# A nanobody against an ABM domain-containing protein

The nanobody covered a mostly helical patch of its target, an ABM domain-containing protein, along with a neighbouring loop and part of a strand. This surface mixed hydrophobic side chains with charged ones and exposed some backbone for hydrogen bonding.

Target sequence: MAKYALYAELKPKPGKEAEIEAFLKQGAEMAKDEKGTVTWYGFKEDNGTYGVFDTFDDEAGRDAHLNGEIAKALFAVADEYFSEAPKIHKIALLAEKL

Starting nanobody: QVQLVESGGGMVQPGGSLRLSCAASGFTFSDYYMSWVRRAPGKGPEWVSDINQDGSDIWYADSVKGRFTISRDNAKNTLYLQMNSLKPEDTALYYCARRSGDDGYMRVHWGQGTQVTVSS

Predicted starting complex, target first:
């Protein structure tokens, strides 16, 4: 059962939507190789904002993800893709239904 | 104000070596992870290497592993990238970057870059 999560707010620059969506799809494929990452969702909100929600069994897995290949790729493209720096929320999960 | 000034780029033949430097000022250098990122002609940015605050953890992209060495000198506020066995595909503008996340934001401060050109 996952106990921790990250939520990343990704506000797009106008005209970068296709690149962001491709990045999120690639992120999902990369997440398959992250043993400490239990679930990983790249999403688009109805208002057009993007995000990532991912879950971890422990803080070590969450910390490893923050220093993992997906996070490094995000750092590299963030100023080009997003209108604001991505905001990362560290979360303790209180309840779940699978 | 945060300043990152890269130097050490130039032209070199395949198989050659270069050492890049990044002089940091305007912040407590030893408090931050530092990165090298490159942008090849016609390509998007590619992460190259990271180093944590004291250099105890180091990461490389697969494309440079075994050829490039990242290091830092916290007493001199300087980040380094030793590039050996250079290939034409290493031709790029190389940026020093400060990673930040203390306020929950994934912020990156960039230098202006130093050009590395590997060609016959």
């Amino acid at each position: 059962m996952a106990k921790y999560a990250l939520y990343a707010e990704l506000k797009p620059k106008p005209g970068k939507e296709a690149e962001i969506e491709a990045f999120l799809k690639q992120g999902a494929e990369m997440a398959k190789d992250e043993k400490g990452t239990v679930t990983w969702y790249g999403f688009k909100e109805d208002n057009g904002t993007y995000g990532v929600f991912d879950t971890f069994d422990d803080e070590a897995g969450r910390d490893a993800h923050l220093n993992g290949e997906i996070a490094k790729a995000l750092f590299a493209v963030a100023d080009e893709y997003f209108s604001e720096a991505p905001k990362i929320h560290k979360i303790a999960l209180l309840a779940e239904k699978l | 104000q945060v300043q990152l000034v890269e130097s050490g780029g130039g032209m070199v033949q395949p198989g050659g070596s270069l050492r890049l430097s990044c002089a940091a000022s305007g912040f407590t250098f030893s408090d931050y992870y530092m990165s090298w990122v490159r942008r090849a002609p016609g390509k998007g940015p590619e992460w190259v290497s990271d180093i944590n605050q004291d250099g105890s953890d180091i990461w490389y992209a697969d494309s440079v592993k075994g050829r490039f060495t990242i290091s830092r000198d916290n007493a001199k506020n300087t980040l380094y990238l030793q590039m050996n066995s250079l290939k034409p595909e290493d031709t790029a503008l190389y940026y020093c970057a400060r990673r930040s996340g203390d306020d929950g934001y994934m912020r990156v401060h960039w230098g202006q870059g130093t050009q590395v050109t590997v060609s016959s």

Residues are numbered sequentially along each chain, without an antibody scheme. At the start, the binder's third complementarity-determining region (CDR3) lay over target L74 and F75 and the stretch from A85 to I88. CDR2 met target K72, while the framework reached target K72, A76, V77, D79 and E80.

All structures and binding effects came from computation rather than experiment. Each step tested a substitution on the working design, the best one found up to that point.

## 1. R107K

With R107K in CDR3, the binder came out far behind in the prediction, and the substitution was dropped. R107 had only grazed target A85, yet the lysine variant could not be placed reliably on the target. Both residues are positively charged, and so light a contact did not explain the loss.

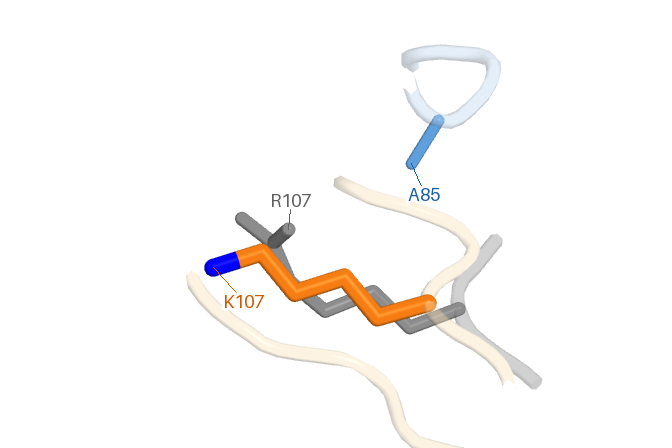
R107K near target A85, with the old side chain gray, the new one orange and the target residue blue. Throughout, dashed lines are the polar contacts of just the one model drawn; the text counts only contacts that most of the models share.

## 2. G104A

G104A, also in CDR3, sharply decreased predicted affinity, so glycine stayed. Its backbone had hydrogen-bonded to that of target I88, whereas alanine gave no dependable model of the complex. Glycine can adopt conformations that strain other residues, and this pairing may have needed one.

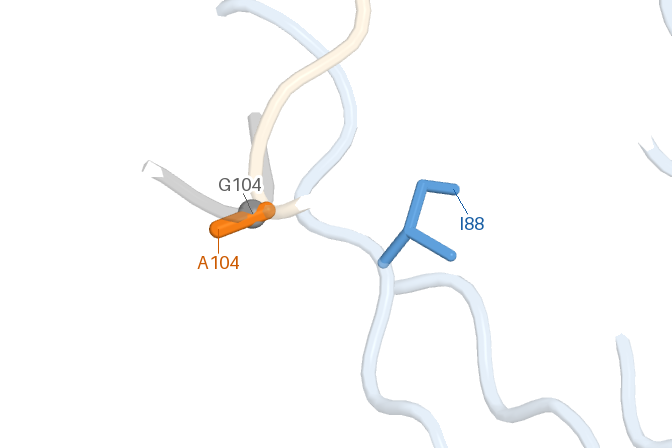
G104A beside target I88.

## 3. Y33E

Y33E in CDR1 increased predicted affinity and entered the working design. The tyrosine had brushed target N67, and the glutamate made no persistent contact, so direct interactions did not account for the gain. Longer-range attraction to the positive target K72 was one possibility.

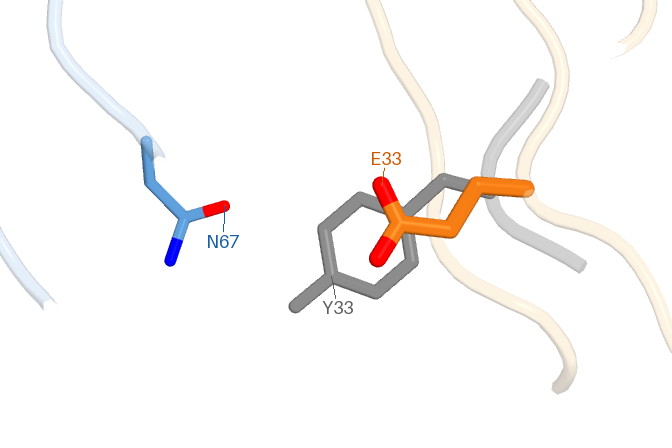
Y33E with target N67.

## 4. V108S

After V108S in CDR3, the modelled interface deteriorated severely, and valine was retained. V108 had rested against target F75; with serine, no trustworthy binding arrangement emerged. A small polar side chain probably left this design with too little hydrophobic cover for the aromatic ring.

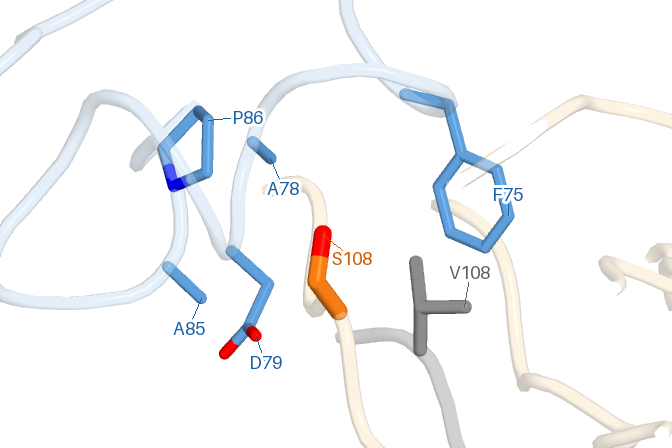
V108S among target F75, A78, D79, A85 and P86.

## 5. Q53D

Q53D in CDR2 left predicted affinity about the same and was not adopted. Neither side chain held a lasting contact with the target, so the added negative charge had no evident partner.

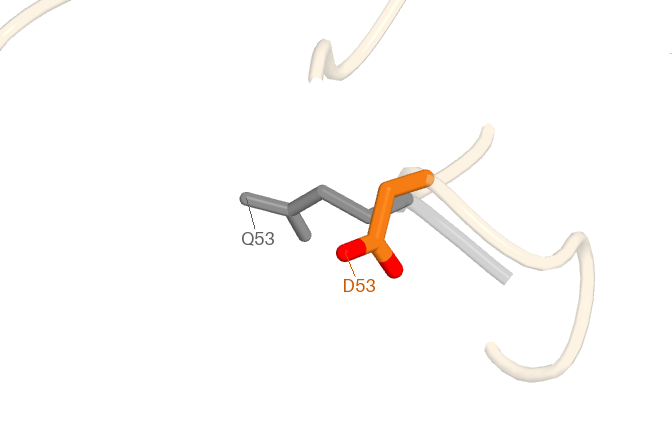
Q53D, with no target residue near enough to be drawn.

## 6. G101I

With G101I in CDR3, the modelled interface improved, and isoleucine joined E33 in the working design. Glycine had made no consistent contact, whereas I101 lay against target F75. A branched hydrocarbon suits a phenyl ring, making extra hydrophobic burial a likely reason. Elsewhere, binder W47 gained contact with target E69, and binder S35 lost contact with target F75.

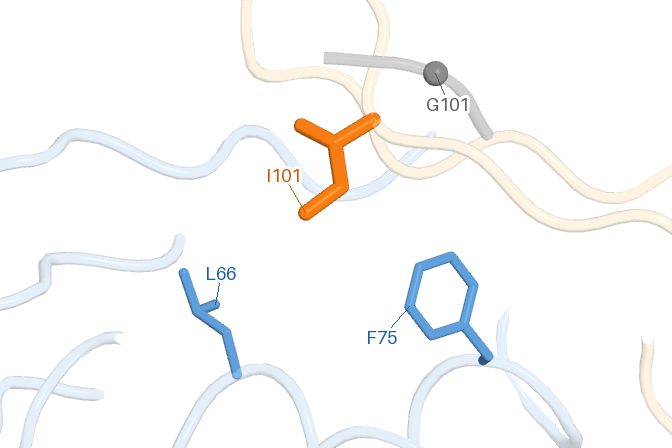
G101I with target L66 and F75, the old binder laid onto the new pose.

## 7. D50Y

D50Y in CDR2 gave much lower predicted affinity and was discarded. D50 had both leaned on target K72 and formed a salt bridge with it. Tyrosine preserved the packing but could not pair with the charge, which was probably the main cost. Nearby contacts also shifted: binder W47 left target E69 and met F75 and A76, binder W59 reached target E69, and binder V37 lost target A76.

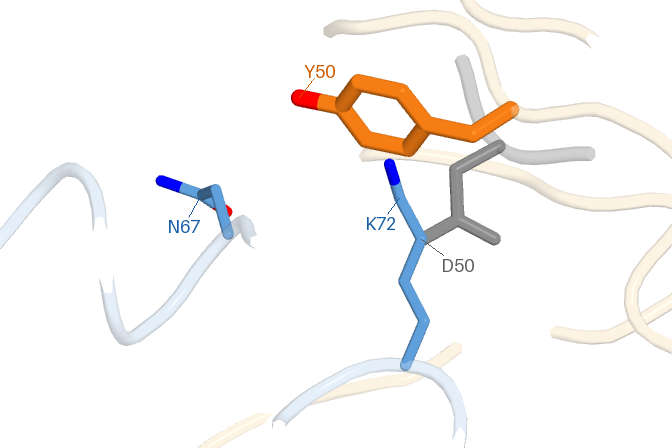
D50Y beside target N67 and K72.

## 8. S100Q

S100Q in CDR3 came out roughly level in the prediction, so serine remained. Both residues only skimmed target F75. Binder R107 settled against target A85, but with no clear benefit.

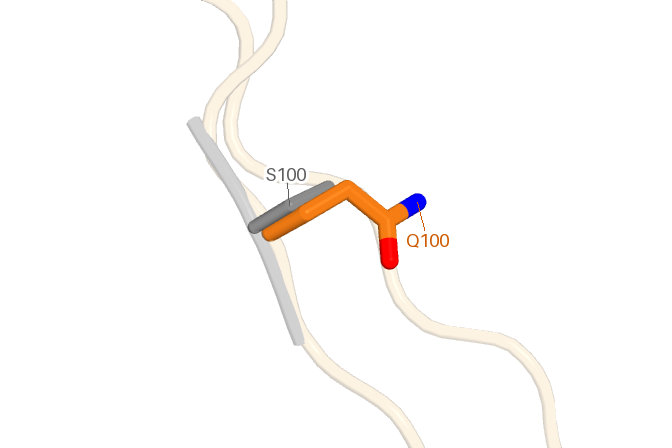
S100Q, with no target residue within drawing distance.

## 9. E33Y

E33Y restored the original CDR1 residue, and predicted affinity decreased. In this background, glutamate and tyrosine each made only glancing contact with target N67, which did not explain the difference. The result agreed with step 3, and E33 stayed.

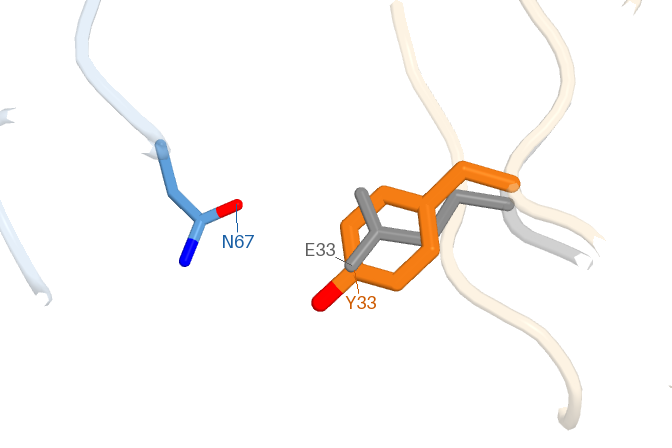
E33Y near target N67.

## 10. E33S

E33S at the same CDR1 position came out behind in the prediction and was set aside. Serine lost the faint contact with target N67. In the framework, R39 lost its salt bridge to target E80, V37 parted from target A76, and W47 exchanged target E69 for A76. Since a small residue also fell short, glutamate's advantage seemed to involve more than removing tyrosine's bulk.

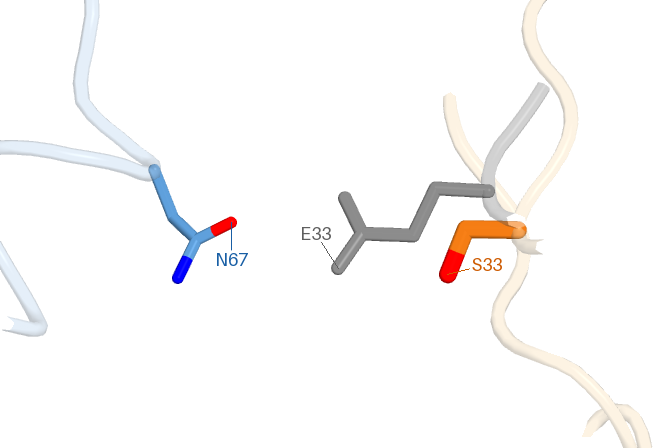
E33S with target N67.

## 11. M106Y

M106Y in CDR3 lowered predicted affinity greatly and was rejected. Methionine had nestled among target L74, F75, P86 and I88, with a backbone hydrogen bond to P86. Tyrosine kept that bond and most of the packing but lost L74. Binder I101 also lost target F75, and a new hydrogen bond from binder R99 to target N67 did not compensate. A rigid ring with a polar tip apparently fitted this hydrophobic hollow poorly.

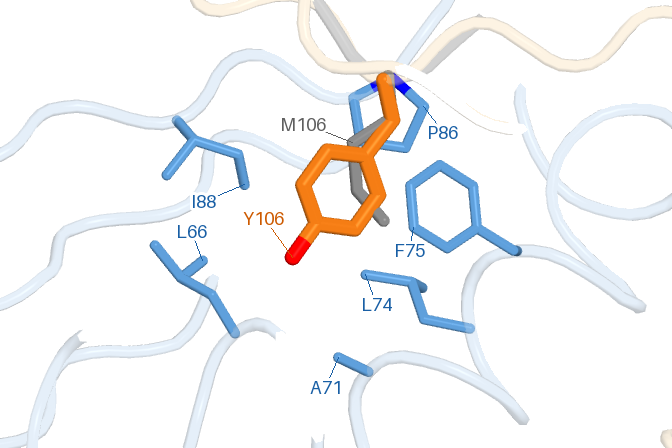
M106Y among target L66, A71, L74, F75, P86 and I88.

## 12. M106F

With M106F, the modelled interface deteriorated, though less than with tyrosine, and methionine stayed in CDR3. Phenylalanine retained all of methionine's partners and the backbone bond, so the contacts alone offered no explanation. The two steps together suggested that a flexible chain fitted better than a ring, and that the hydroxyl added a further penalty.

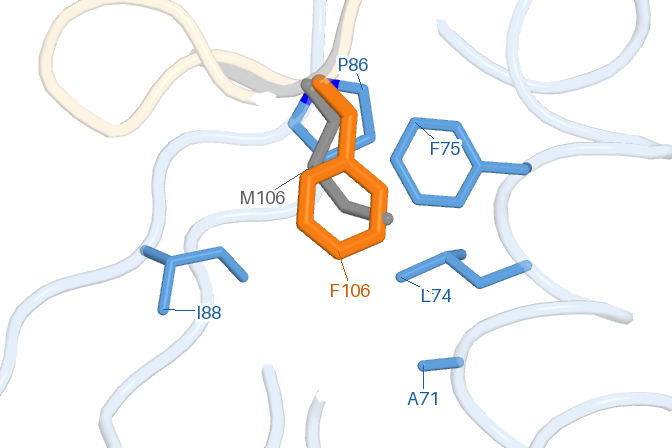
M106F among target A71, L74, F75, P86 and I88.

## 13. Y105W

Y105W in CDR3 made little difference to predicted affinity and was not carried forward. Either aromatic side chain lay along target A85 and K87. Tyrosine perhaps already covered the useful surface, leaving the larger ring nothing to add.

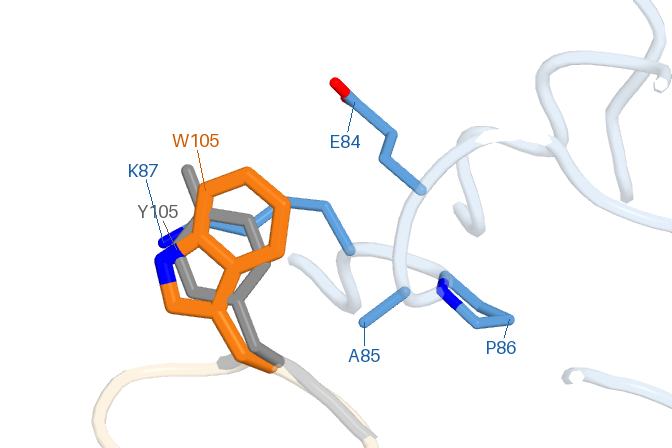
Y105W alongside target E84, A85, P86 and K87.

## 14. V108S

V108S, tried again in CDR3, came out ahead in the prediction and became part of the working design. Valine's packing against target F75 gave way to light contacts with F75 and D79, while binder E33 gained a salt bridge to target K72.

The only sequence difference from step 4 was G101I. With I101 covering F75, valine may have become dispensable, allowing the binder to settle into a better charge pairing. The same substitution thus had opposite effects in two backgrounds.

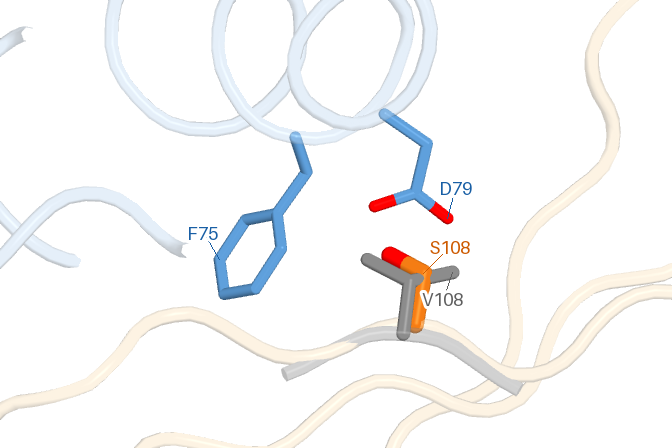
V108S beside target F75 and D79.

## 15. W59D

After W59D in CDR2, predicted affinity was lower, and tryptophan was kept. W59 had pressed against target N67 and K72 and hydrogen-bonded to the N67 backbone. Aspartate stayed against K72 and formed a salt bridge with it, but the N67 contacts vanished, as did the bridge from binder E33. The new acid seemingly displaced an existing charge partner while sacrificing the broad indole surface.

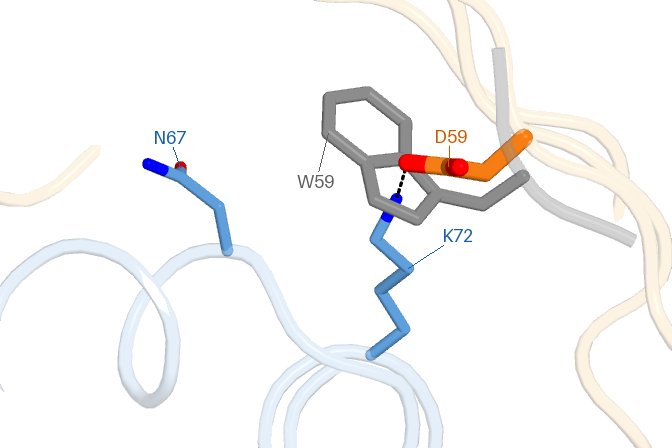
W59D with target N67 and K72.

## 16. E33R

E33R reversed the charge at this CDR1 position and decreased predicted affinity, so glutamate remained. The salt bridge to target K72 was lost, and arginine merely brushed target N67. With tyrosine and serine also behind glutamate, a preference for negative charge was the simplest inference.

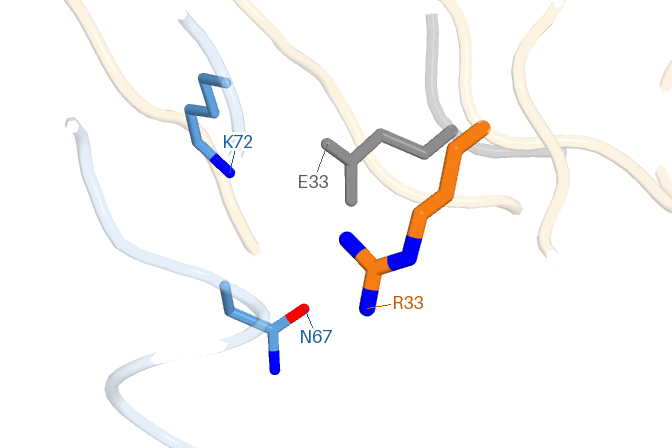
E33R near target N67 and K72.

## What the target wanted from a binder

The best design carried Y33E/G101I/V108S and came out far ahead of the starting nanobody in the prediction.

Final nanobody: QVQLVESGGGMVQPGGSLRLSCAASGFTFSDYEMSWVRRAPGKGPEWVSDINQDGSDIWYADSVKGRFTISRDNAKNTLYLQMNSLKPEDTALYYCARRSIDDGYMRSHWGQGTQVTVSS

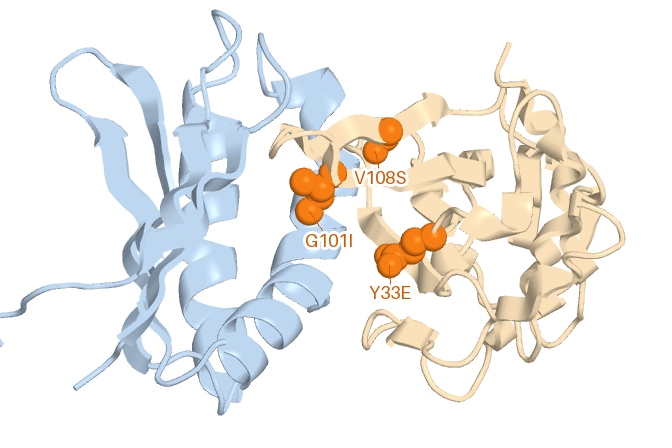
The final complex, with the target pale blue, the binder pale orange and the side chains of Y33E/G101I/V108S as orange spheres.

Around target K72, the predictions favored a mixture of acids and aromatics: binder E33 and D50 supplied salt bridges, while W47 and W59 supplied packing. Around target F75, they favored aliphatic side chains, with a branched I101 and a flexible M106 that also reached target L74, P86 and I88. Serine was preferred at binder position 108 only once I101 was present.

Binder G104 and M106 paired with the backbone of target I88 and P86, respectively, and either tyrosine or tryptophan served at position 105. The framework added packing from V37 and P45, salt bridges from R39 and K65 to target E80 and E69, and a hydrogen bond from W110 to target D79, although these positions were never varied.

The predictions argued against replacing the binder's acids at 33 and 50, exchanging W59 for another acid, or placing a ring at 106. They also favored keeping G104 and R107, where even conservative substitutions left no reliable model of the complex.